Sequence Lessons from a Nanobody Against a Bacterial Peptidase

The target is a bacterial protein annotated as a peptidase, and the sequence used here may be only one domain of it. The binder is a nanobody, a single antibody domain that meets its target mainly through three loops, CDR1, CDR2 and CDR3. Both chains are numbered sequentially from their first residue.

Target sequence: MILSFRSRGLKRLHVKGDPRGLNPQHVAKIELILDMLDHARAPEDMNLAKLDFHKLTGENPPRWSVHINGNWCITFAFDGEDVVAVDYEDYH

Starting binder sequence: QVQLQESGGGLVQAGGSLRLSCTVSGRISRPGNMGWFRQAAGKGREFVAAMSSYSGSTYHTDSVKGRFTISKDSAKNTMYLQMNSLKPEDTAVYYCAHAFYLPDSGEILFLSNWGQGTQVTVSS

The predicted pose of the binder on its target:
């Protein structure tokens, strides 16, 4: 279950279904990724070939990334079986 | 912790029908996107059907298209697979899981937290 967000835009989309502040071309895939995260129990549940799942280097506590489109990613951490600190980032 | 429980399997003669159920329970915010896959003895997992919660669209593998129908009852947190015109080739353990259809690629992704499965056996 997602317990917290760093991104106000992702939180608004997940909680209210309101896509304002997000790239409209990403909204459908963002919704899918957030729905997957809400049902994930461990980071490895997001390790799916089309998502380019990987652990971010140098993060403490650990964080992971999945790919949206272009350079944009959703990043997240786990607290037990829950997902926290979900963010929407330009991947450079 | 979210739990998935499959039911409704059994032994049926070819041409017969079964209705499988997948009930979502435990620590819930919402049921999410759901789907079915199956595994016959000595074979790999095969996608059967999925339903998108955001579009309402349904997706079926070609071998079951027109015979199987996926549906849901949101009030009961339950997904169904109506299986008609069953064939011996449909014999397998059927699993429900959180499943996601990617419109860009047409690919179906399953999370790894599926239930214990329900056996469907179709005799000739």
């Amino acid at each position: 279950m997602i317990l917290s967000f760093r991104s106000r835009g992702l939180k608004r989309l997940h909680v209210k279904g309101d896509p304002r502040g997000l790239n409209p071309q990403h909204v459908a895939k963002i919704e899918l990724i957030l729905d997957m995260l809400d049902h994930a129990r461990a980071p490895e549940d997001m390790n799916l070939a089309k998502l380019d799942f990987h652990k971010l280097t140098g993060e403490n506590p650990p964080r992971w990334s999945v790919h949206i489109n272009g350079n944009w990613c959703i990043t997240f951490a786990f607290d037990g079986e829950d997902v926290v600190a979900v963010d929407y980032e330009d991947y450079h | 912790q979210v739990q998935l429980q499959e039911s409704g399997g059994g032994l049926v003669q070819a041409g017969g029908s079964l209705r499988l159920s997948c009930t979502v329970s435990g620590r819930i915010s919402r049921p999410g996107n759901m789907g079915w896959f199956r595994q016959a003895a000595g074979k790999g997992r095969e996608f059967v059907a999925a339903m998108s919660s955001y579009s309402g669209s349904t997706y079926h593998t070609d071998s079951v298209k027109g015979r199987f129908t996926i549906s849901k009852d949101s009030a009961k947190n339950t997904m169904y697979l109506q299986m008609n015109s069953l064939k011996p080739e449909d014999t397998a353990v059927y699993y429900c899981a959180h499943a996601f259809y990617l419109p860009d690629s047409g690919e179906i992704l399953f999370l790894s937290n599926w239930g214990q499965g329900t056996q469907v056996t179709v005799s000739s």

The site lies on a mixed surface of the target. Helices supply Leu32, Asp35, Met36, Asp38, His39 and Asp45, with Ala28 and Lys29 close by. Loops add Met1 and Ile2 at one side and Arg41, Leu48, Ala49, Lys50 and Leu51 at another, while Asp82 comes from a strand. Greasy patches therefore sit beside both acidic and basic groups. The starting binder has no reliably modelled pose on this surface.

Everything below, structures and outcomes alike, is computed, and no experiment stands behind it. Each step changes the best design so far and is judged against it.

The first step is N33F, in CDR1, which swaps a small polar side chain for a large aromatic one. It appears detrimental to predicted binding, so the starting design stays in place. Neither Asn33 nor Phe33 has a dependable modelled position, so the contacts cannot explain the result.

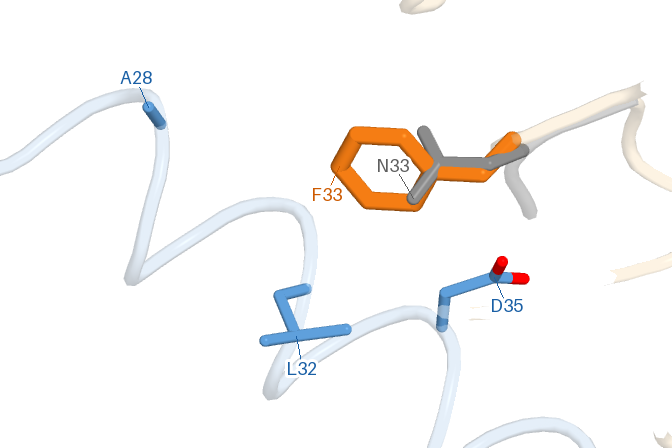
Close-up of N33F, with the old side chain in gray, the new one in orange and target residues Ala28, Leu32 and Asp35 in blue. Here and below, any dashes link polar atoms that lie close in one sampled model; the text counts only contacts that most of the models share.

Next comes S52N, in CDR2, a longer polar side chain in place of a short one. The resulting binder is predicted to bind more strongly than the best design so far, and it is carried forward. Ser52 had no trustworthy contacts to describe. Asn52 now has a modelled position, but it only grazes the target's Leu32. That is too little to account for the gain with any certainty.

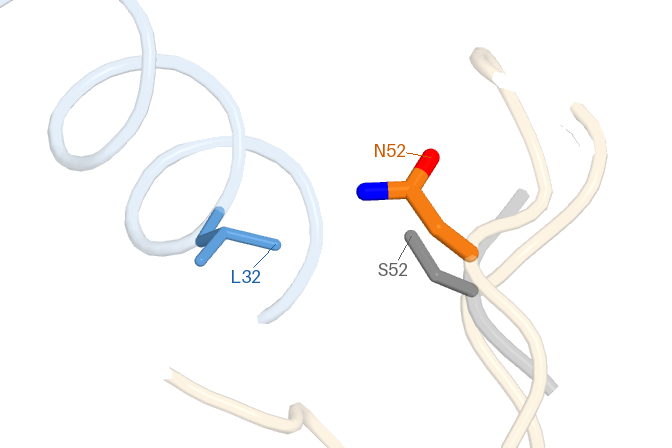
Close-up of S52N, with target residue Leu32 drawn.

The next substitution is L111I, in CDR3, and the predicted direction for binding is downward. The best design so far is kept. Leu111 rests against the target's His39, whereas the isoleucine version has no pose that can be relied on. The two side chains are equally greasy and differ in where they branch, so side-chain shape may matter here as well as hydrophobicity.

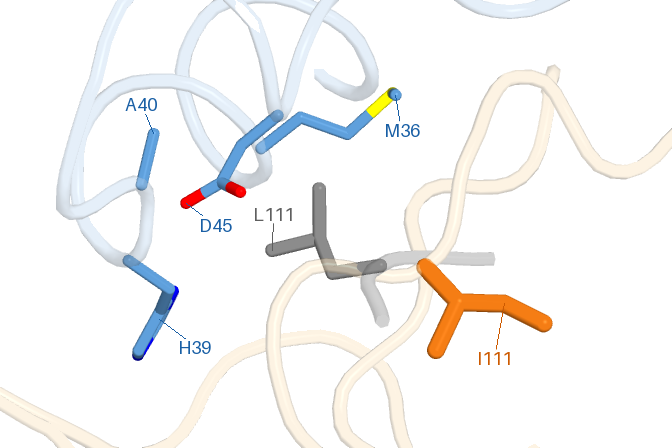
Close-up of L111I, laid onto the earlier design's pose, with target residues Met36, His39, Ala40 and Asp45 drawn.

One residue earlier in CDR3, F110P is tried. Predicted binding is severely impaired, and the substitution is not kept. Phe110 makes only a glancing contact with the target's Leu48, and the proline version loses any dependable pose. So slight a contact does not explain so large a drop. Proline restricts the backbone, so a disturbed loop is one possible reason.

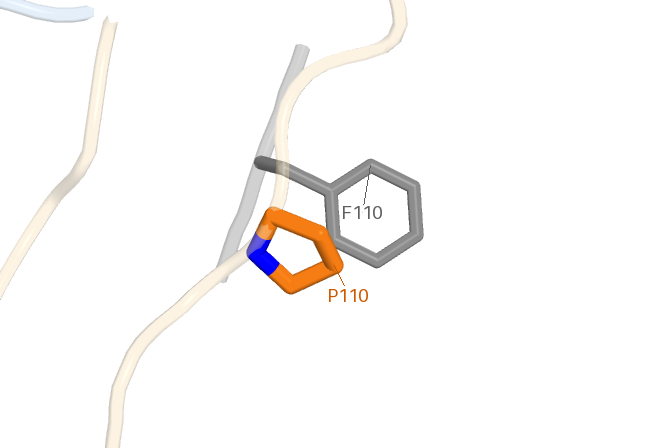
Close-up of F110P, where no target residue lies close enough to be drawn.

The next step pairs R27Q in CDR1 with N113S in CDR3. The predicted effect is strongly unfavorable for binding, and the pair is dropped. Before the change, Arg27 lies against the target's Met1 and forms a salt bridge with Asp82, while Asn113 just reaches Arg41. Afterwards neither position has a reliable pose. Glutamine carries no charge and cannot replace the salt bridge, which may contribute to the loss, but the two substitutions were not tested apart.

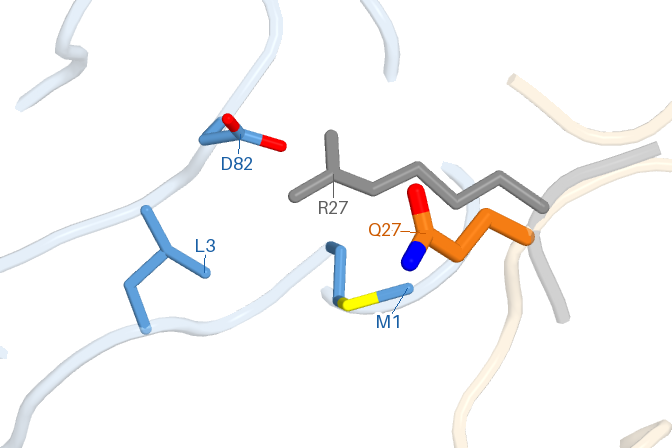
Close-up of R27Q, laid onto the earlier design's pose, with target residues Met1, Leu3 and Asp82 drawn.

F100Y, in CDR3, adds a single hydroxyl group to an aromatic ring. Checked in silico, it looks like a large binder upgrade, and it becomes the best design so far. Phe100 already packs against the target's Leu32, Asp35 and Met36. Tyr100 keeps all of that and adds hydrogen bonds to both the side chain and the backbone of Asp35. In exchange, the binder's Asn33 gives up its own hydrogen bond to Asp35. The likely reason for the gain is that tyrosine satisfies a polar, charged neighbor without losing the ring's packing.

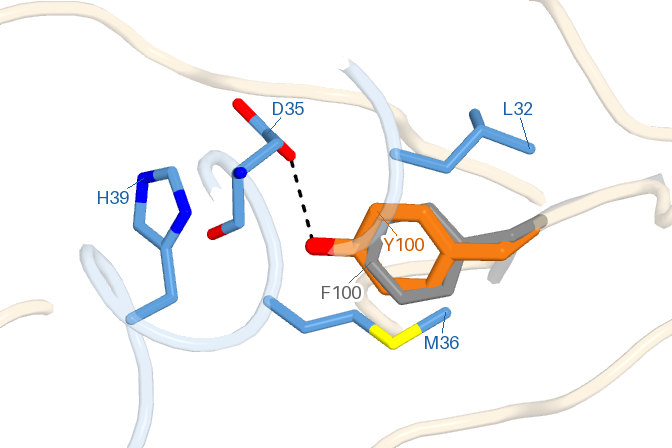
Close-up of F100Y, with target residues Leu32, Asp35, Met36 and His39 drawn.

S112P follows, near the end of CDR3. It appears beneficial to predicted binding and is carried forward. Ser112 forms a hydrogen bond with the target's Asp45, and Pro112 replaces it with packing against the same residue. Elsewhere in the loop, the binder's Leu109 now packs on Leu51. The extra packing may more than repay the lost hydrogen bond.

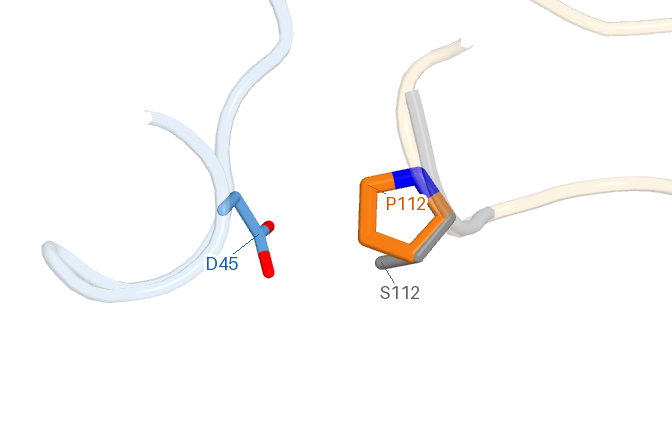
Close-up of S112P, with target residue Asp45 drawn.

At the start of CDR3, H98T replaces an aromatic ring with a small polar side chain. This binder is predicted to bind far more weakly than the best design so far, which therefore stands. His98 packs against the target's His39, and with threonine there is no dependable pose. Threonine has no ring to offer the target's histidine, which plausibly matters.

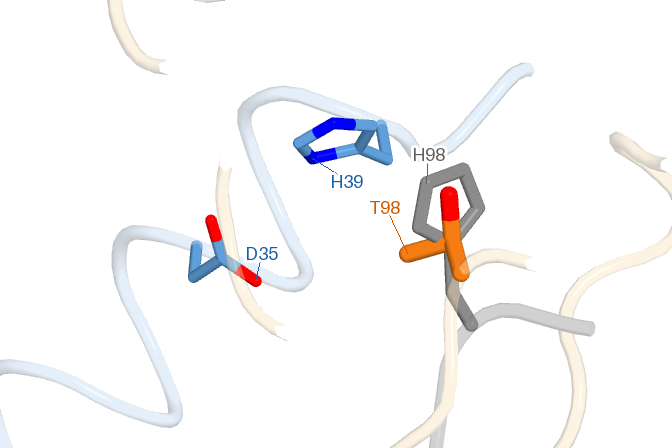
Close-up of H98T, with target residues Asp35 and His39 drawn.

Y100L returns to the position changed earlier, this time with a greasy side chain that has no ring. The predicted direction for binding is steeply downward, and the tyrosine stays. Tyr100 packs on Leu32, Asp35 and Met36 and hydrogen-bonds to Asp35, while Leu100 has no reliable pose. Leucine lacks both the aromatic ring and the hydroxyl, so it can supply neither the same packing nor the hydrogen bonds.

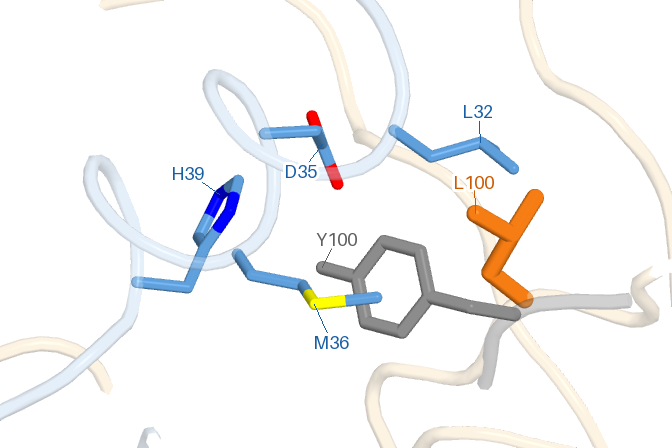
Close-up of Y100L, laid onto the earlier design's pose, with target residues Leu32, Asp35, Met36 and His39 drawn.

L111N puts a polar side chain where isoleucine was tried before. Predicted binding is badly impaired, and Leu111 is retained. In the best design so far, Leu111 packs against both Met36 and His39 of the target. The asparagine version has no trustworthy pose. A polar amide is probably a poor match for a spot that a greasy side chain fills.

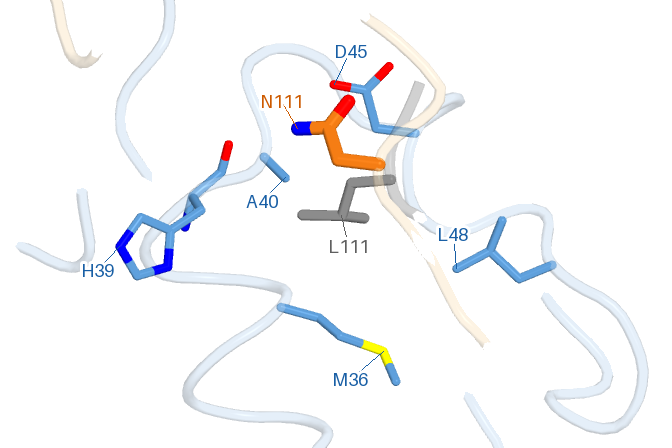
Close-up of L111N, laid onto the earlier design's pose, with target residues Met36, His39, Ala40, Asp45 and Leu48 drawn.

P112T tests the recently introduced proline. The predicted effect is strongly unfavorable for binding, so Pro112 remains. Where the proline packs on the target's Asp45, Thr112 only skims it, and the neighboring Leu111 loses its packing on Met36. The weaker contact at both positions is a reasonable explanation, though perhaps not a full one for so large a drop.

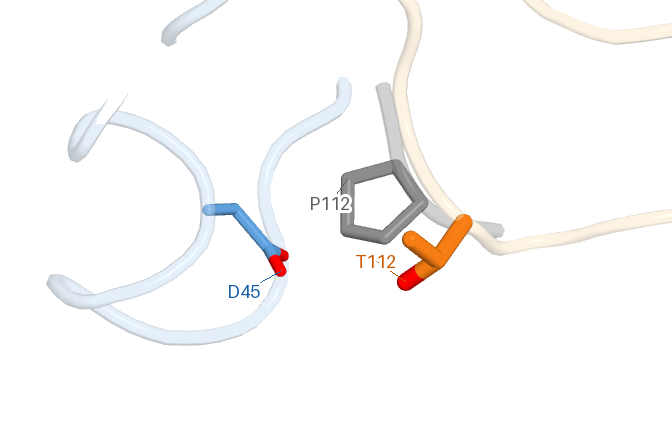
Close-up of P112T, with target residue Asp45 drawn.

The next step joins S29R in CDR1 with Y101R in CDR3. Checked in silico, the pair looks like a binder upgrade, and both substitutions are carried forward. Ser29 had a hydrogen bond to the target's Asp38. Arg29 has a salt bridge with Asp38, packs on Met1 and hydrogen-bonds to the backbone of Ile2. Position 101 only brushes Leu32, both before and after. Elsewhere in CDR3, Leu102 gains packing on Lys50, and Pro103 gains packing on Ala28 and Lys29. A positive charge facing Asp38 is a plausible source of the gain, but the pair was never separated.

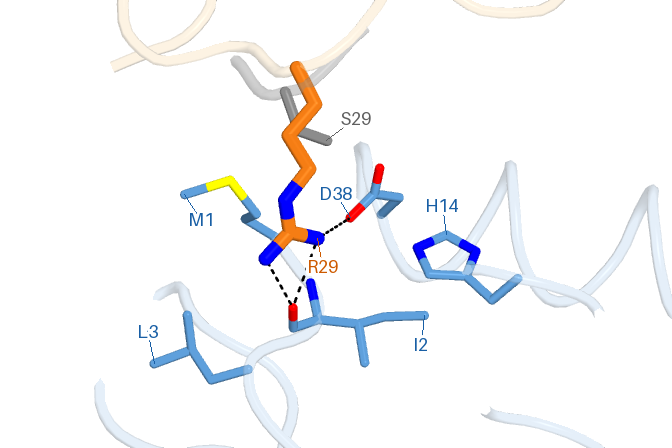
Close-up of S29R, with target residues Met1, Ile2, Leu3, His14 and Asp38 drawn.

I28T, also in CDR1, exchanges a greasy side chain for a smaller polar one. It appears inconsequential for predicted binding, and the best design so far stays as it was. Ile28 has no lasting contact with the target, and Thr28 merely touches the edges of Met1 and His39. With so little at stake in either version, a flat result is unsurprising.

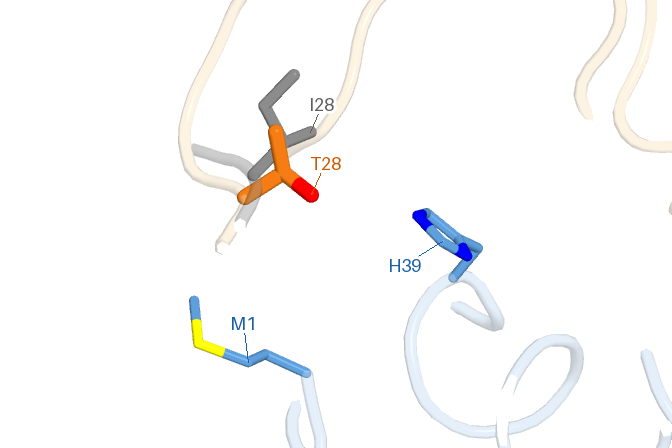
Close-up of I28T, with target residues Met1 and His39 drawn.

R30K swaps one positively charged side chain for another. The resulting binder is predicted to bind about as strongly as the best design so far, so Arg30 is kept. The contact here is a hydrogen bond from the binder's own backbone to the target's His39, and it survives the change. Arg29 also picks up a hydrogen bond to His14, with no clear benefit. A backbone contact would be expected to tolerate this kind of swap.

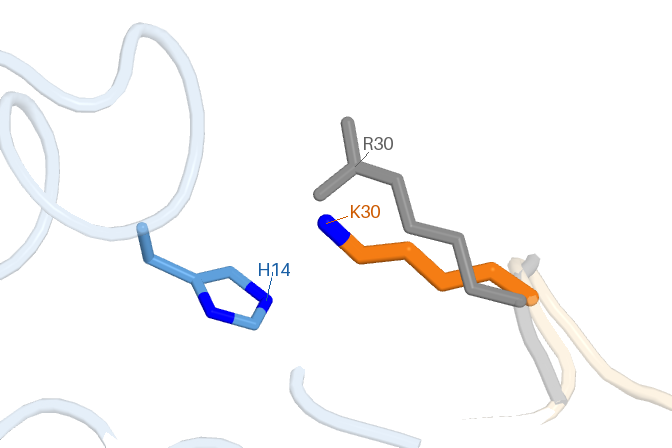
Close-up of R30K, with target residue His14 drawn.

L102A trims a greasy side chain in CDR3. The predicted direction for binding is downward, and Leu102 stays. Leu102 packs on the target's Lys50, while Ala102 reaches only the fringe of Leu32. Nearby, Glu107 loses its packing on Lys50 and Leu109 loses its packing on Leu51. Alanine is probably too small to hold this part of the surface.

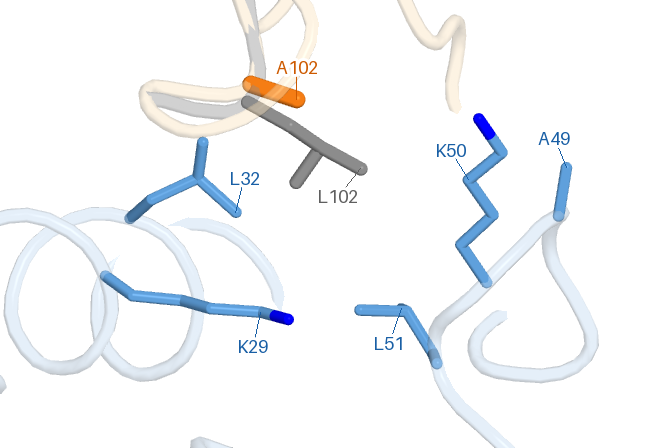
Close-up of L102A, with target residues Lys29, Leu32, Ala49, Lys50 and Leu51 drawn.

Y100F removes the tyrosine's hydroxyl and leaves its ring. Predicted binding is severely impaired, and Tyr100 is kept. Phe100 still packs on Leu32, Asp35 and Met36 but loses the hydrogen bond to Asp35. Asn33 regains a hydrogen bond to Asp35, Glu107 forms a salt bridge with Lys50, and Leu111 packs on Asp45. Against that, Arg29 loses its salt bridge with Asp38, Pro31 its backbone hydrogen bond to His39, and Leu109 its packing on Leu51. The missing hydroxyl is the likeliest root of the loss, since the ring's own packing is unchanged.

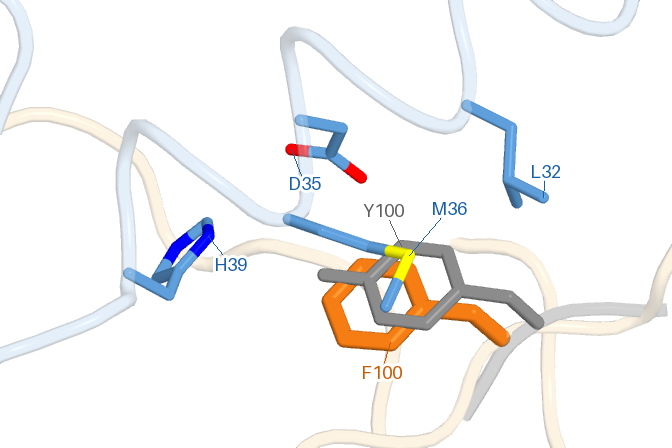
Close-up of Y100F, with target residues Leu32, Asp35, Met36 and His39 drawn.

The overall best is the design that gained S29R/Y101R, which also carries S52N, F100Y and S112P. It is predicted to bind far better than the starting binder, and its modelled interface is a confident one.

Final binder sequence: QVQLQESGGGLVQAGGSLRLSCTVSGRIRRPGNMGWFRQAAGKGREFVAAMNSYSGSTYHTDSVKGRFTISKDSAKNTMYLQMNSLKPEDTAVYYCAHAYRLPDSGEILFLPNWGQGTQVTVSS

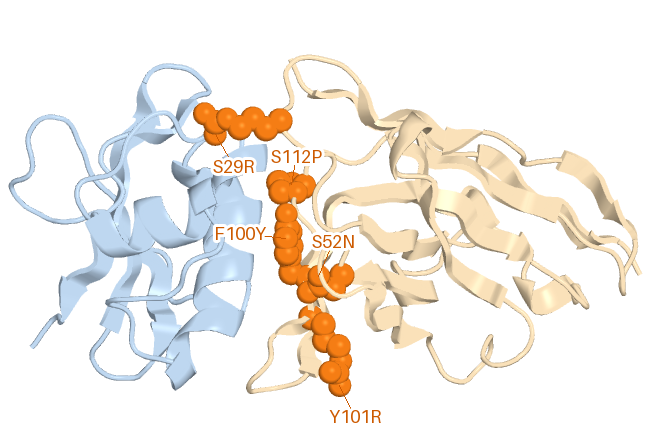
The whole final complex, with the target in pale blue, the binder in pale orange and the side chains that differ from the start as orange spheres.

What does this target want from a binder? The predictions favor a CDR3 that carries most of the interface. Position 100 needs an aromatic ring with a hydroxyl, to pack on Leu32 and Met36 while hydrogen-bonding to Asp35; phenylalanine and leucine both fall well short. Position 111 favors leucine against Met36 and His39, over both isoleucine and asparagine. Position 112 favors proline beside Asp45, over serine and threonine. Histidine at 98 is preferred to threonine, and leucine at 102 to alanine.

In CDR1, positive charge suits the acidic patches. Arg27 pairs with Asp82 and Arg29 with Asp38, although both positions were tested only alongside a second substitution. Position 30 accepts arginine or lysine, and position 28 accepts isoleucine or threonine. In CDR2, asparagine at 52 is favored over serine for reasons the contacts leave unclear, and the unchanged Tyr54 adds packing and a hydrogen bond at Asp35.

What the predictions advise against is shrinking or making polar the greasy CDR3 side chains that touch the target, removing the hydroxyl that meets Asp35, and placing proline at 110 or phenylalanine at 33.